Q: The target is a nuclease from Mycobacteriaceae: MTAAAVLQCAVGVTSTVPAAHAVPIVTTATVLKIVDGDTVDVKDDQRGRLRIRLLGIDTPETKKPGYTVGCWGAQATDFATSTLLGQRVAVTPDPPQGTYDRYGRTLAYLVKADGWNYSVEAARAGTAKSYVYHNKPVTEYPVIRAAEQEAIAAKRGLWGAPCFGITDSVPG

The starting design is a 63-residue minibinder: QDDDDDEEEHRRFGRSLLQYGRRNGFPGIPAHVDRMTDAEIMAFIESMSNESFEELVARYKAR

Predicted starting complex, target first:
Amino acid sequence: MTAAAVLQCAVGVTSTVPAAHAVPIVTTATVLKIVDGDTVDVKDDQRGRLRIRLLGIDTPETKKPGYTVGCWGAQATDFATSTLLGQRVAVTPDPPQGTYDRYGRTLAYLVKADGWNYSVEAARAGTAKSYVYHNKPVTEYPVIRAAEQEAIAAKRGLWGAPCFGITDSVPG
Amino acid sequence: QDDDDDEEEHRRFGRSLLQYGRRNGFPGIPAHVDRMTDAEIMAFIESMSNESFEELVARYKAR
């Protein structure tokens, strides 16, 4: 039953503002390699191999020369691996952030066909912190921050033992 | 194909970008790129306007 033009909640019909349609998001790339929890390589159908720096999050460092592995860094990489490796994704830009960071990595969200956004879900899982570069929040920052707050409240992932939110790598 | 390829590419990206720009006539690239340290290369890249940087990177990746 379709009730498009008239706002009526009819009793016993089906409750009825139809969900208008969760149109699947068109995926355009395959995840080839997990570098760490916030950096992955994809094969983009049009552009070939891209290195993606995931927007709006920062994960503990695992590969900084001369520094310790940040607490929960391996777990953040495992989360990216289990959720992204081999998967089809949309490579979604955030135009106010620009296309590339200063290391030439492509700035993007990775989003699965059902709308699953890696930056949001890594924050929710407690494998990433929300991140703002030079006081310029990403478009999805409110959603990423809310997911992070959920993880904080639940003491999930890096917010629980043994890190208790402390994930910094240090020299040495 | 571990993380060591990524680290090396990361360190070298800035130098390759500016060398490409100099070789191909991109305006504003220092004449002495080949003698700049990695720190000087990164400082120059950080100083570029976003517009110039985006254009240079787009050309570089299309080469």

All structures and effects here come from computation, not from experiment.

In the first trial, what does E54Q do in the binder's third helix?

A: It is predicted to diminish binding. Glu54 rests against the target's Gly98 and Thr99, hydrogen bonding to Thr99 and to the backbone of Thr99 and Tyr100. The glutamine variant cannot be placed reliably, so its contacts are unknown. The starting design remains the template, the best so far.

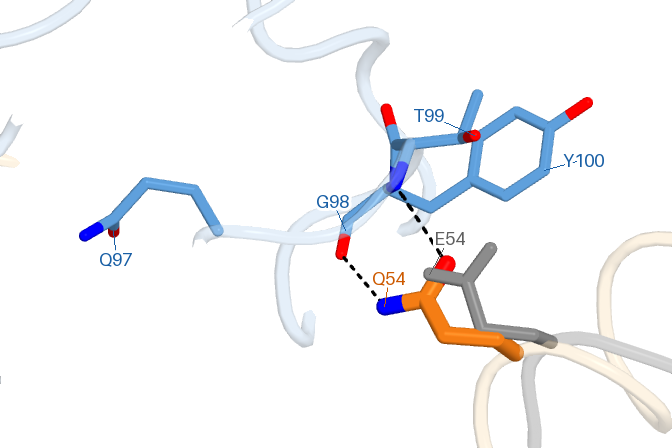
E54Q beside target Gln97 to Tyr100, with the old side chain gray, the new one orange and target residues blue. The close-ups each come from a single predicted structure, whose polar contacts are dashed; a bond that most other predictions lack is treated as absent in the text.

Q: What about V57T, in the same helix?

A: This scores above the template and replaces it. Threonine, similar in shape to valine, keeps the contact with target Tyr100, while binder Ile45 gains a backbone hydrogen bond to target Arg102. Why an added hydroxyl helps is unclear.

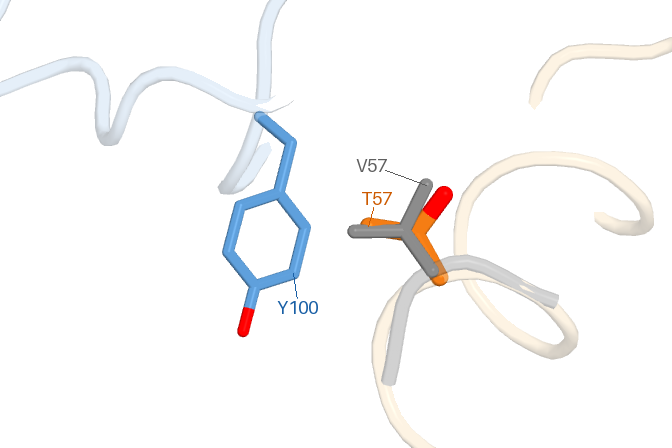
V57T beside target Tyr100.

Q: And E54Q again, now alongside Thr57?

A: This time it is predicted to boost binding, and it is carried forward. Gln54 keeps both backbone hydrogen bonds and lies against target Gly98 and Tyr100, although the other bond to Thr99 goes, as does binder Asn50's bond to target Arg102. The reversal shows that a replacement can depend on its neighbors.

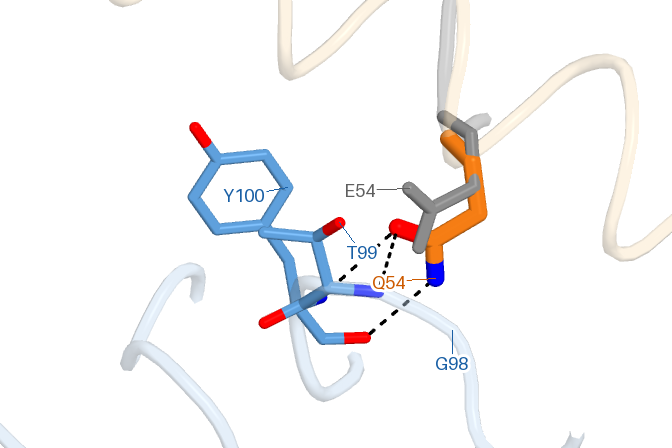
E54Q beside target Gly98, Thr99 and Tyr100.

Q: How does T57R fare?

A: Predicted binding is far weaker, and no dependable complex emerges. Threonine fits against target Tyr100, where a long, charged arginine may lack room.

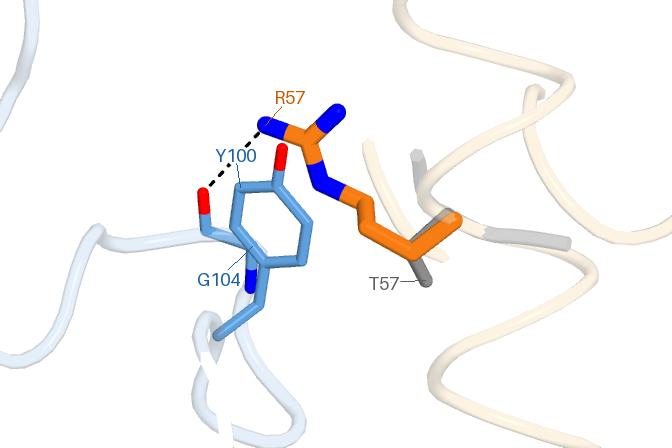
T57R beside target Tyr100 and Gly104.

Q: What happens with F13Q, in the first helix?

A: It scores far below the template. Phe13 covers target Tyr103 and Gly104, whereas glutamine only grazes them, suggesting that this patch needs a broad nonpolar face. Binder Asp3 also loses a hydrogen bond to the backbone of target Lys64.

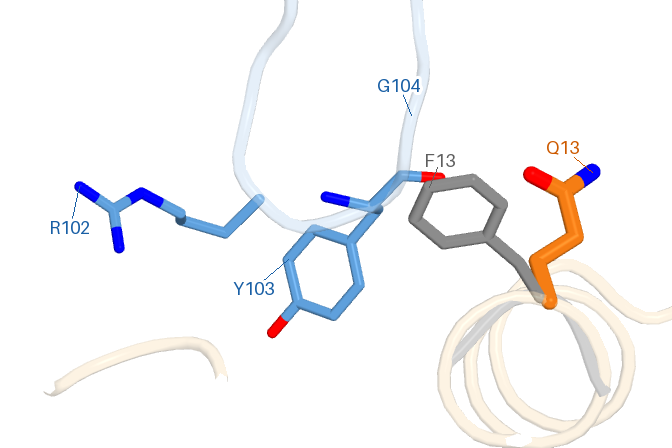
F13Q beside target Arg102, Tyr103 and Gly104.

Q: And E9V, a turn earlier?

A: Predicted binding is about unchanged, so the template stays. Glu9 only brushes target Arg51, and valine makes no lasting contact. Binder Asp3 loses its hold on target Lys63 and Lys64 at little apparent cost.

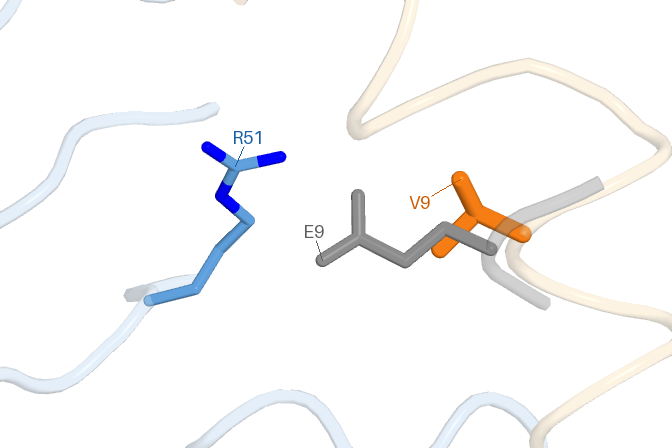
E9V beside target Arg51.

Q: What does Q54Y do?

A: It is predicted to diminish binding sharply. Tyrosine still lies against target Gly98 and Tyr100 but lacks glutamine's hydrogen bonds to the Thr99 and Tyr100 backbone. That loss probably outweighs the return of binder Asn50's bond to target Arg102.

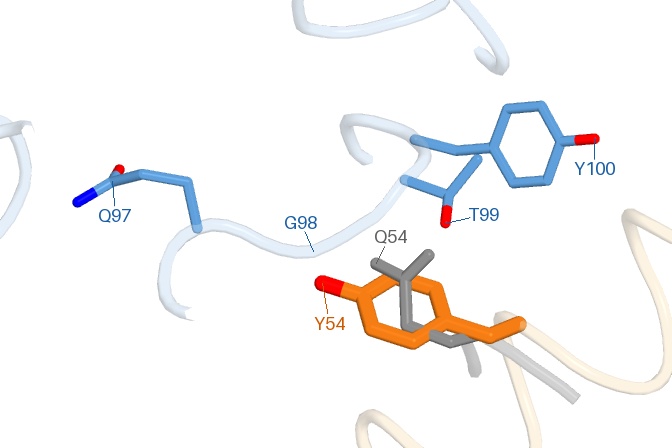
Q54Y beside target Gln97 to Tyr100.

Q: How does the pair F13N/F53N do?

A: It scores far below the template, with no trustworthy placement. Small amides replace two rings: Phe13 on target Tyr103 and Gly104, and the third helix's Phe53 on target Tyr100, Asp101 and Arg102. Lost packing is the likely cause, though the two effects cannot be separated.

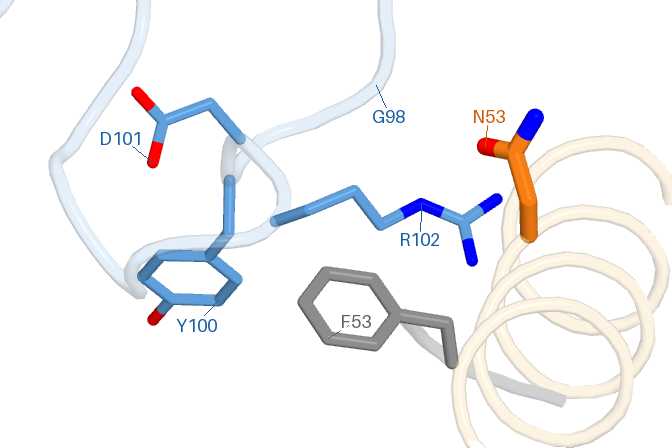
F53N, with the variant laid onto the template's pose, beside target Gly98 and Tyr100 to Arg102.

Q: What about M42I, in the second helix?

A: Predicted binding is weaker. Met42 reaches target Tyr103, while the shorter, branched isoleucine has no stable target contact. Binder His10 and Phe13 gain contacts with target Arg105 and Arg102 respectively, and Asp3 loses its bond to target Lys64.

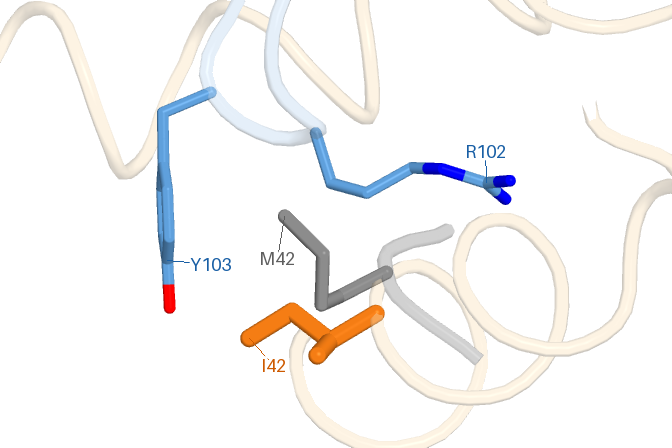
M42I beside target Arg102 and Tyr103.

Q: And H10K/S49P, in the first helix and the loop before the third?

A: Together they are predicted to boost binding, giving a new template. Lys10 keeps histidine's contact with target Tyr103, despite sitting near the like charge of target Arg105. Pro49 gives up serine's faint contact with target Arg102 but may stiffen the loop. Binder Asp6 now meets target Val35 and Asn50 bonds to Arg102 again, while Asp3's bond to Lys64 goes. Neither replacement can be credited alone.

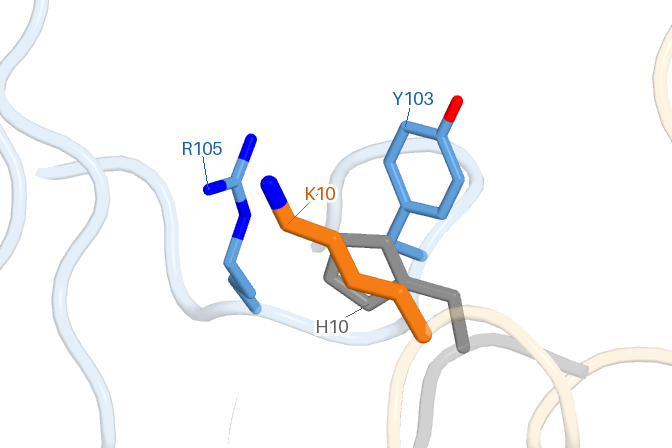
H10K beside target Tyr103 and Arg105.

Q: What does Q54N change?

A: The variant scores below the template. Asparagine keeps both hydrogen bonds to the target backbone but, being one carbon shorter, no longer leans on Tyr100. Reach seems to matter as well as bonding.

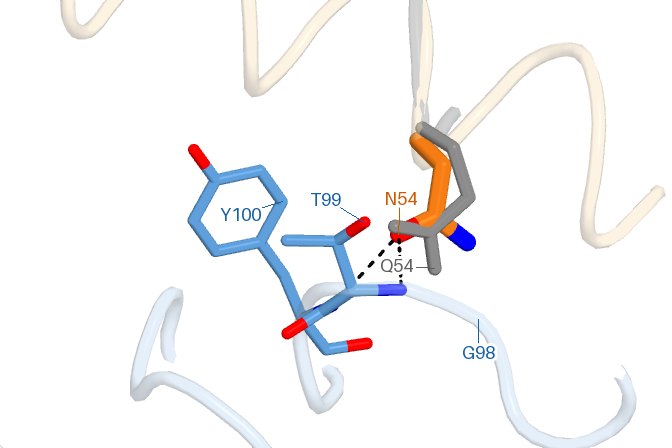
Q54N beside target Gly98, Thr99 and Tyr100.

Q: How about N50S/F53I, both in the third helix?

A: Predicted binding is much weaker. Ser50 preserves the hydrogen bond to target Arg102, but Ile53 touches only Arg102, losing Tyr100 and Asp101. Binder Gln54 also leaves Tyr100, and Glu46 trades its Arg102 contact for a bond to target Tyr103. The missing ring is a plausible cause, though this trial does not isolate it.

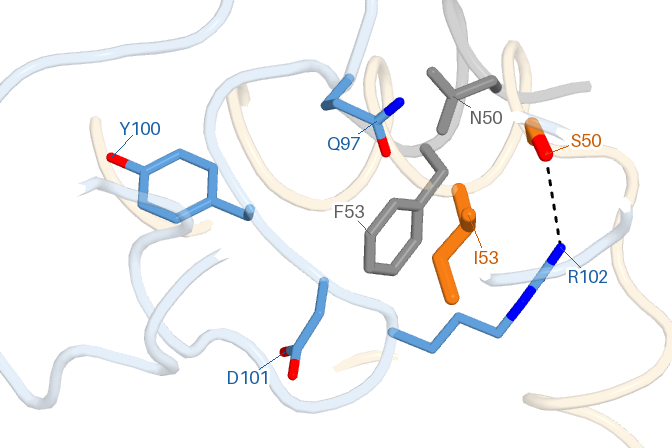
N50S/F53I beside target Gln97 and Tyr100 to Arg102.

Q: What does M42K do?

A: It scores about level with the template, which is retained. Met42 now contacts target Arg102 and Tyr103, and lysine merely skims Tyr103. Lost contact alone therefore may not explain the isoleucine result; this position might prefer a flexible, unbranched chain.

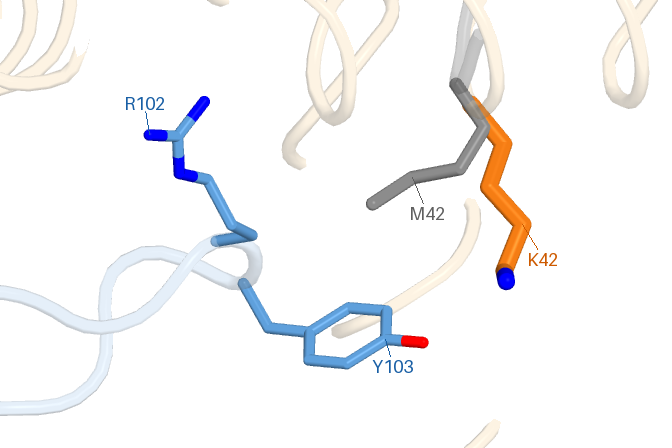
M42K beside target Arg102 and Tyr103.

Q: And F53W?

A: It is predicted to diminish binding. Tryptophan stays against target Asp101 and Arg102 and adds a hydrogen bond to the Asp101 backbone, but loses Tyr100. Phenylalanine appears better shaped to span all three.

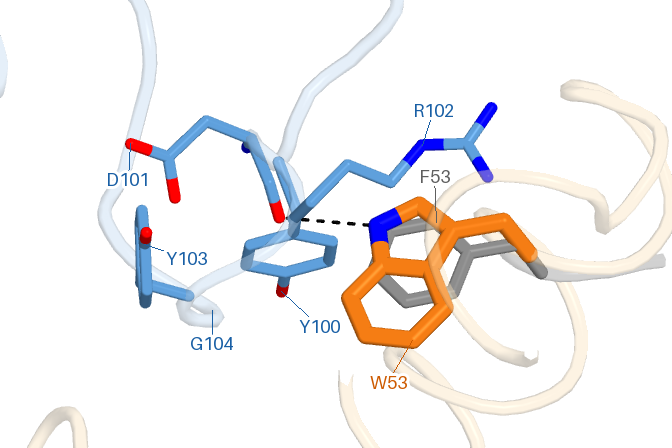
F53W beside target Tyr100 to Gly104.

Q: What comes of Q1H/F53D?

A: Predicted binding is far weaker, and the binder's placement is uncertain. Gln1, at the chain's tip, has no lasting target contact to lose. Asp53 removes the ring and would put a negative charge near target Asp101, making it the likelier, though unproven, cause.

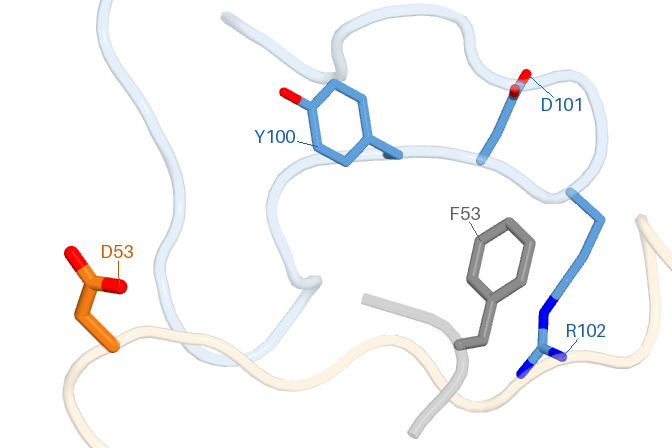
F53D, with the variant laid onto the template's pose, beside target Tyr100, Asp101 and Arg102.

Q: How does E46R fare, in the second helix?

A: Predicted binding hardly changes, and the template stands. Glu46 lies against target Arg102 and hydrogen bonds to Tyr133, while arginine only brushes Arg102 and Tyr103. Those glutamate contacts seem dispensable.

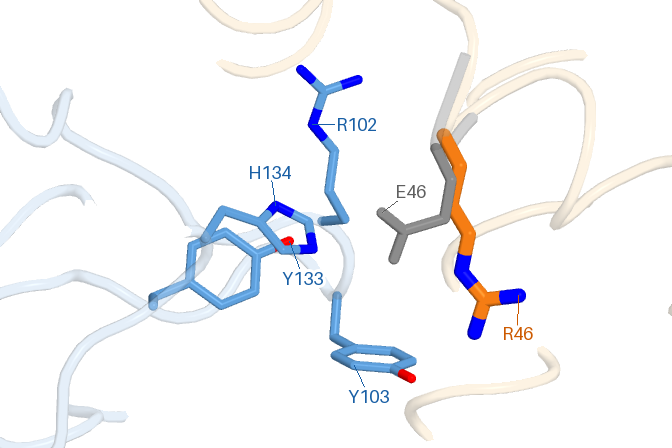
E46R beside target Arg102, Tyr103, Tyr133 and His134.

Q: And I45E/K61R, in the second and third helices?

A: The pair scores below the template. Arg61 keeps lysine's contacts with target Tyr100 and Gly104 and adds a bond to the Tyr103 backbone. Glu45, however, loses isoleucine's packing and backbone bond with target Arg102. Binder Met48 and Asn50 also lose their bonds to Arg102, and Met42 leaves Tyr103, although Glu46 gains a salt bridge to Arg102. Disruption around that arginine may be responsible, but neither replacement is tested alone.

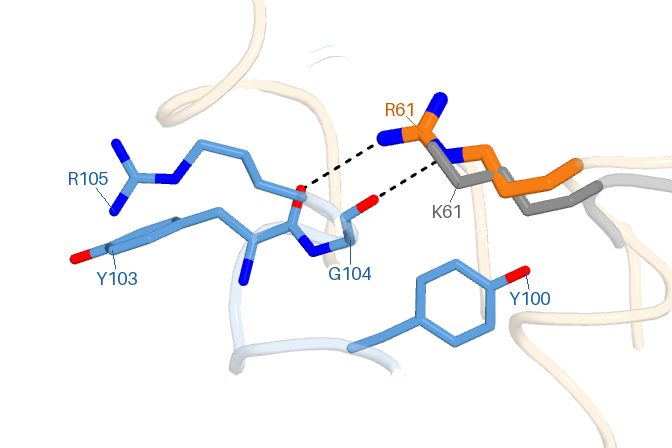
K61R beside target Tyr100 and Tyr103 to Arg105.

Q: Which design is best overall?

A: The one carrying H10K/S49P/E54Q/V57T, which scores far above the start and has a confidently predicted interface: QDDDDDEEEKRRFGRSLLQYGRRNGFPGIPAHVDRMTDAEIMAFIESMPNESFQELTARYKAR

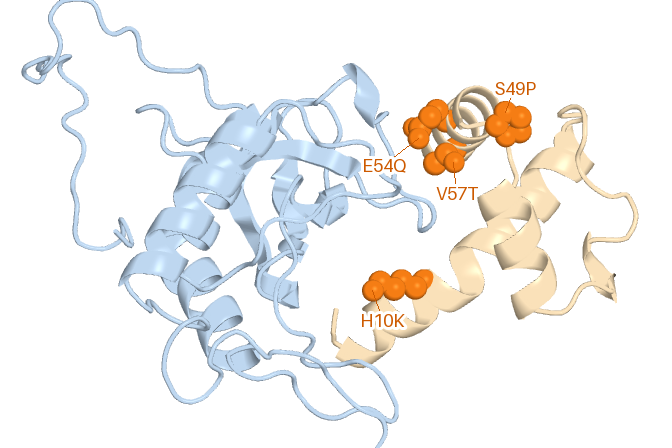
The final complex, with the target pale blue, the binder pale orange and the changed side chains as orange spheres.

Q: What does this target want from a binder?

A: The predictions favor a close fit around the target loop from Gly98 to Gly104. Phenylalanine suits binder position 13, against Arg102 to Gly104, and position 53, against Tyr100 to Arg102. Position 57 favors compact threonine beside Tyr100. With that in place, position 54 favors glutamine, which both touches Tyr100 and bonds to the loop's backbone.

In the best design, binder Ile45, Met48 and Asn50 hydrogen bond to target Arg102, and Lys61 to the Gly104 backbone. Lys10 and Pro49 are supported only as a pair. Positions 9 and 46 tolerate the replacements tried, and 42 accepts methionine or lysine.

The predictions argue against giving up either phenylalanine, even for tryptophan at 53, and against arginine at 57, tyrosine or asparagine at 54, isoleucine at 42, and the I45E/K61R pair.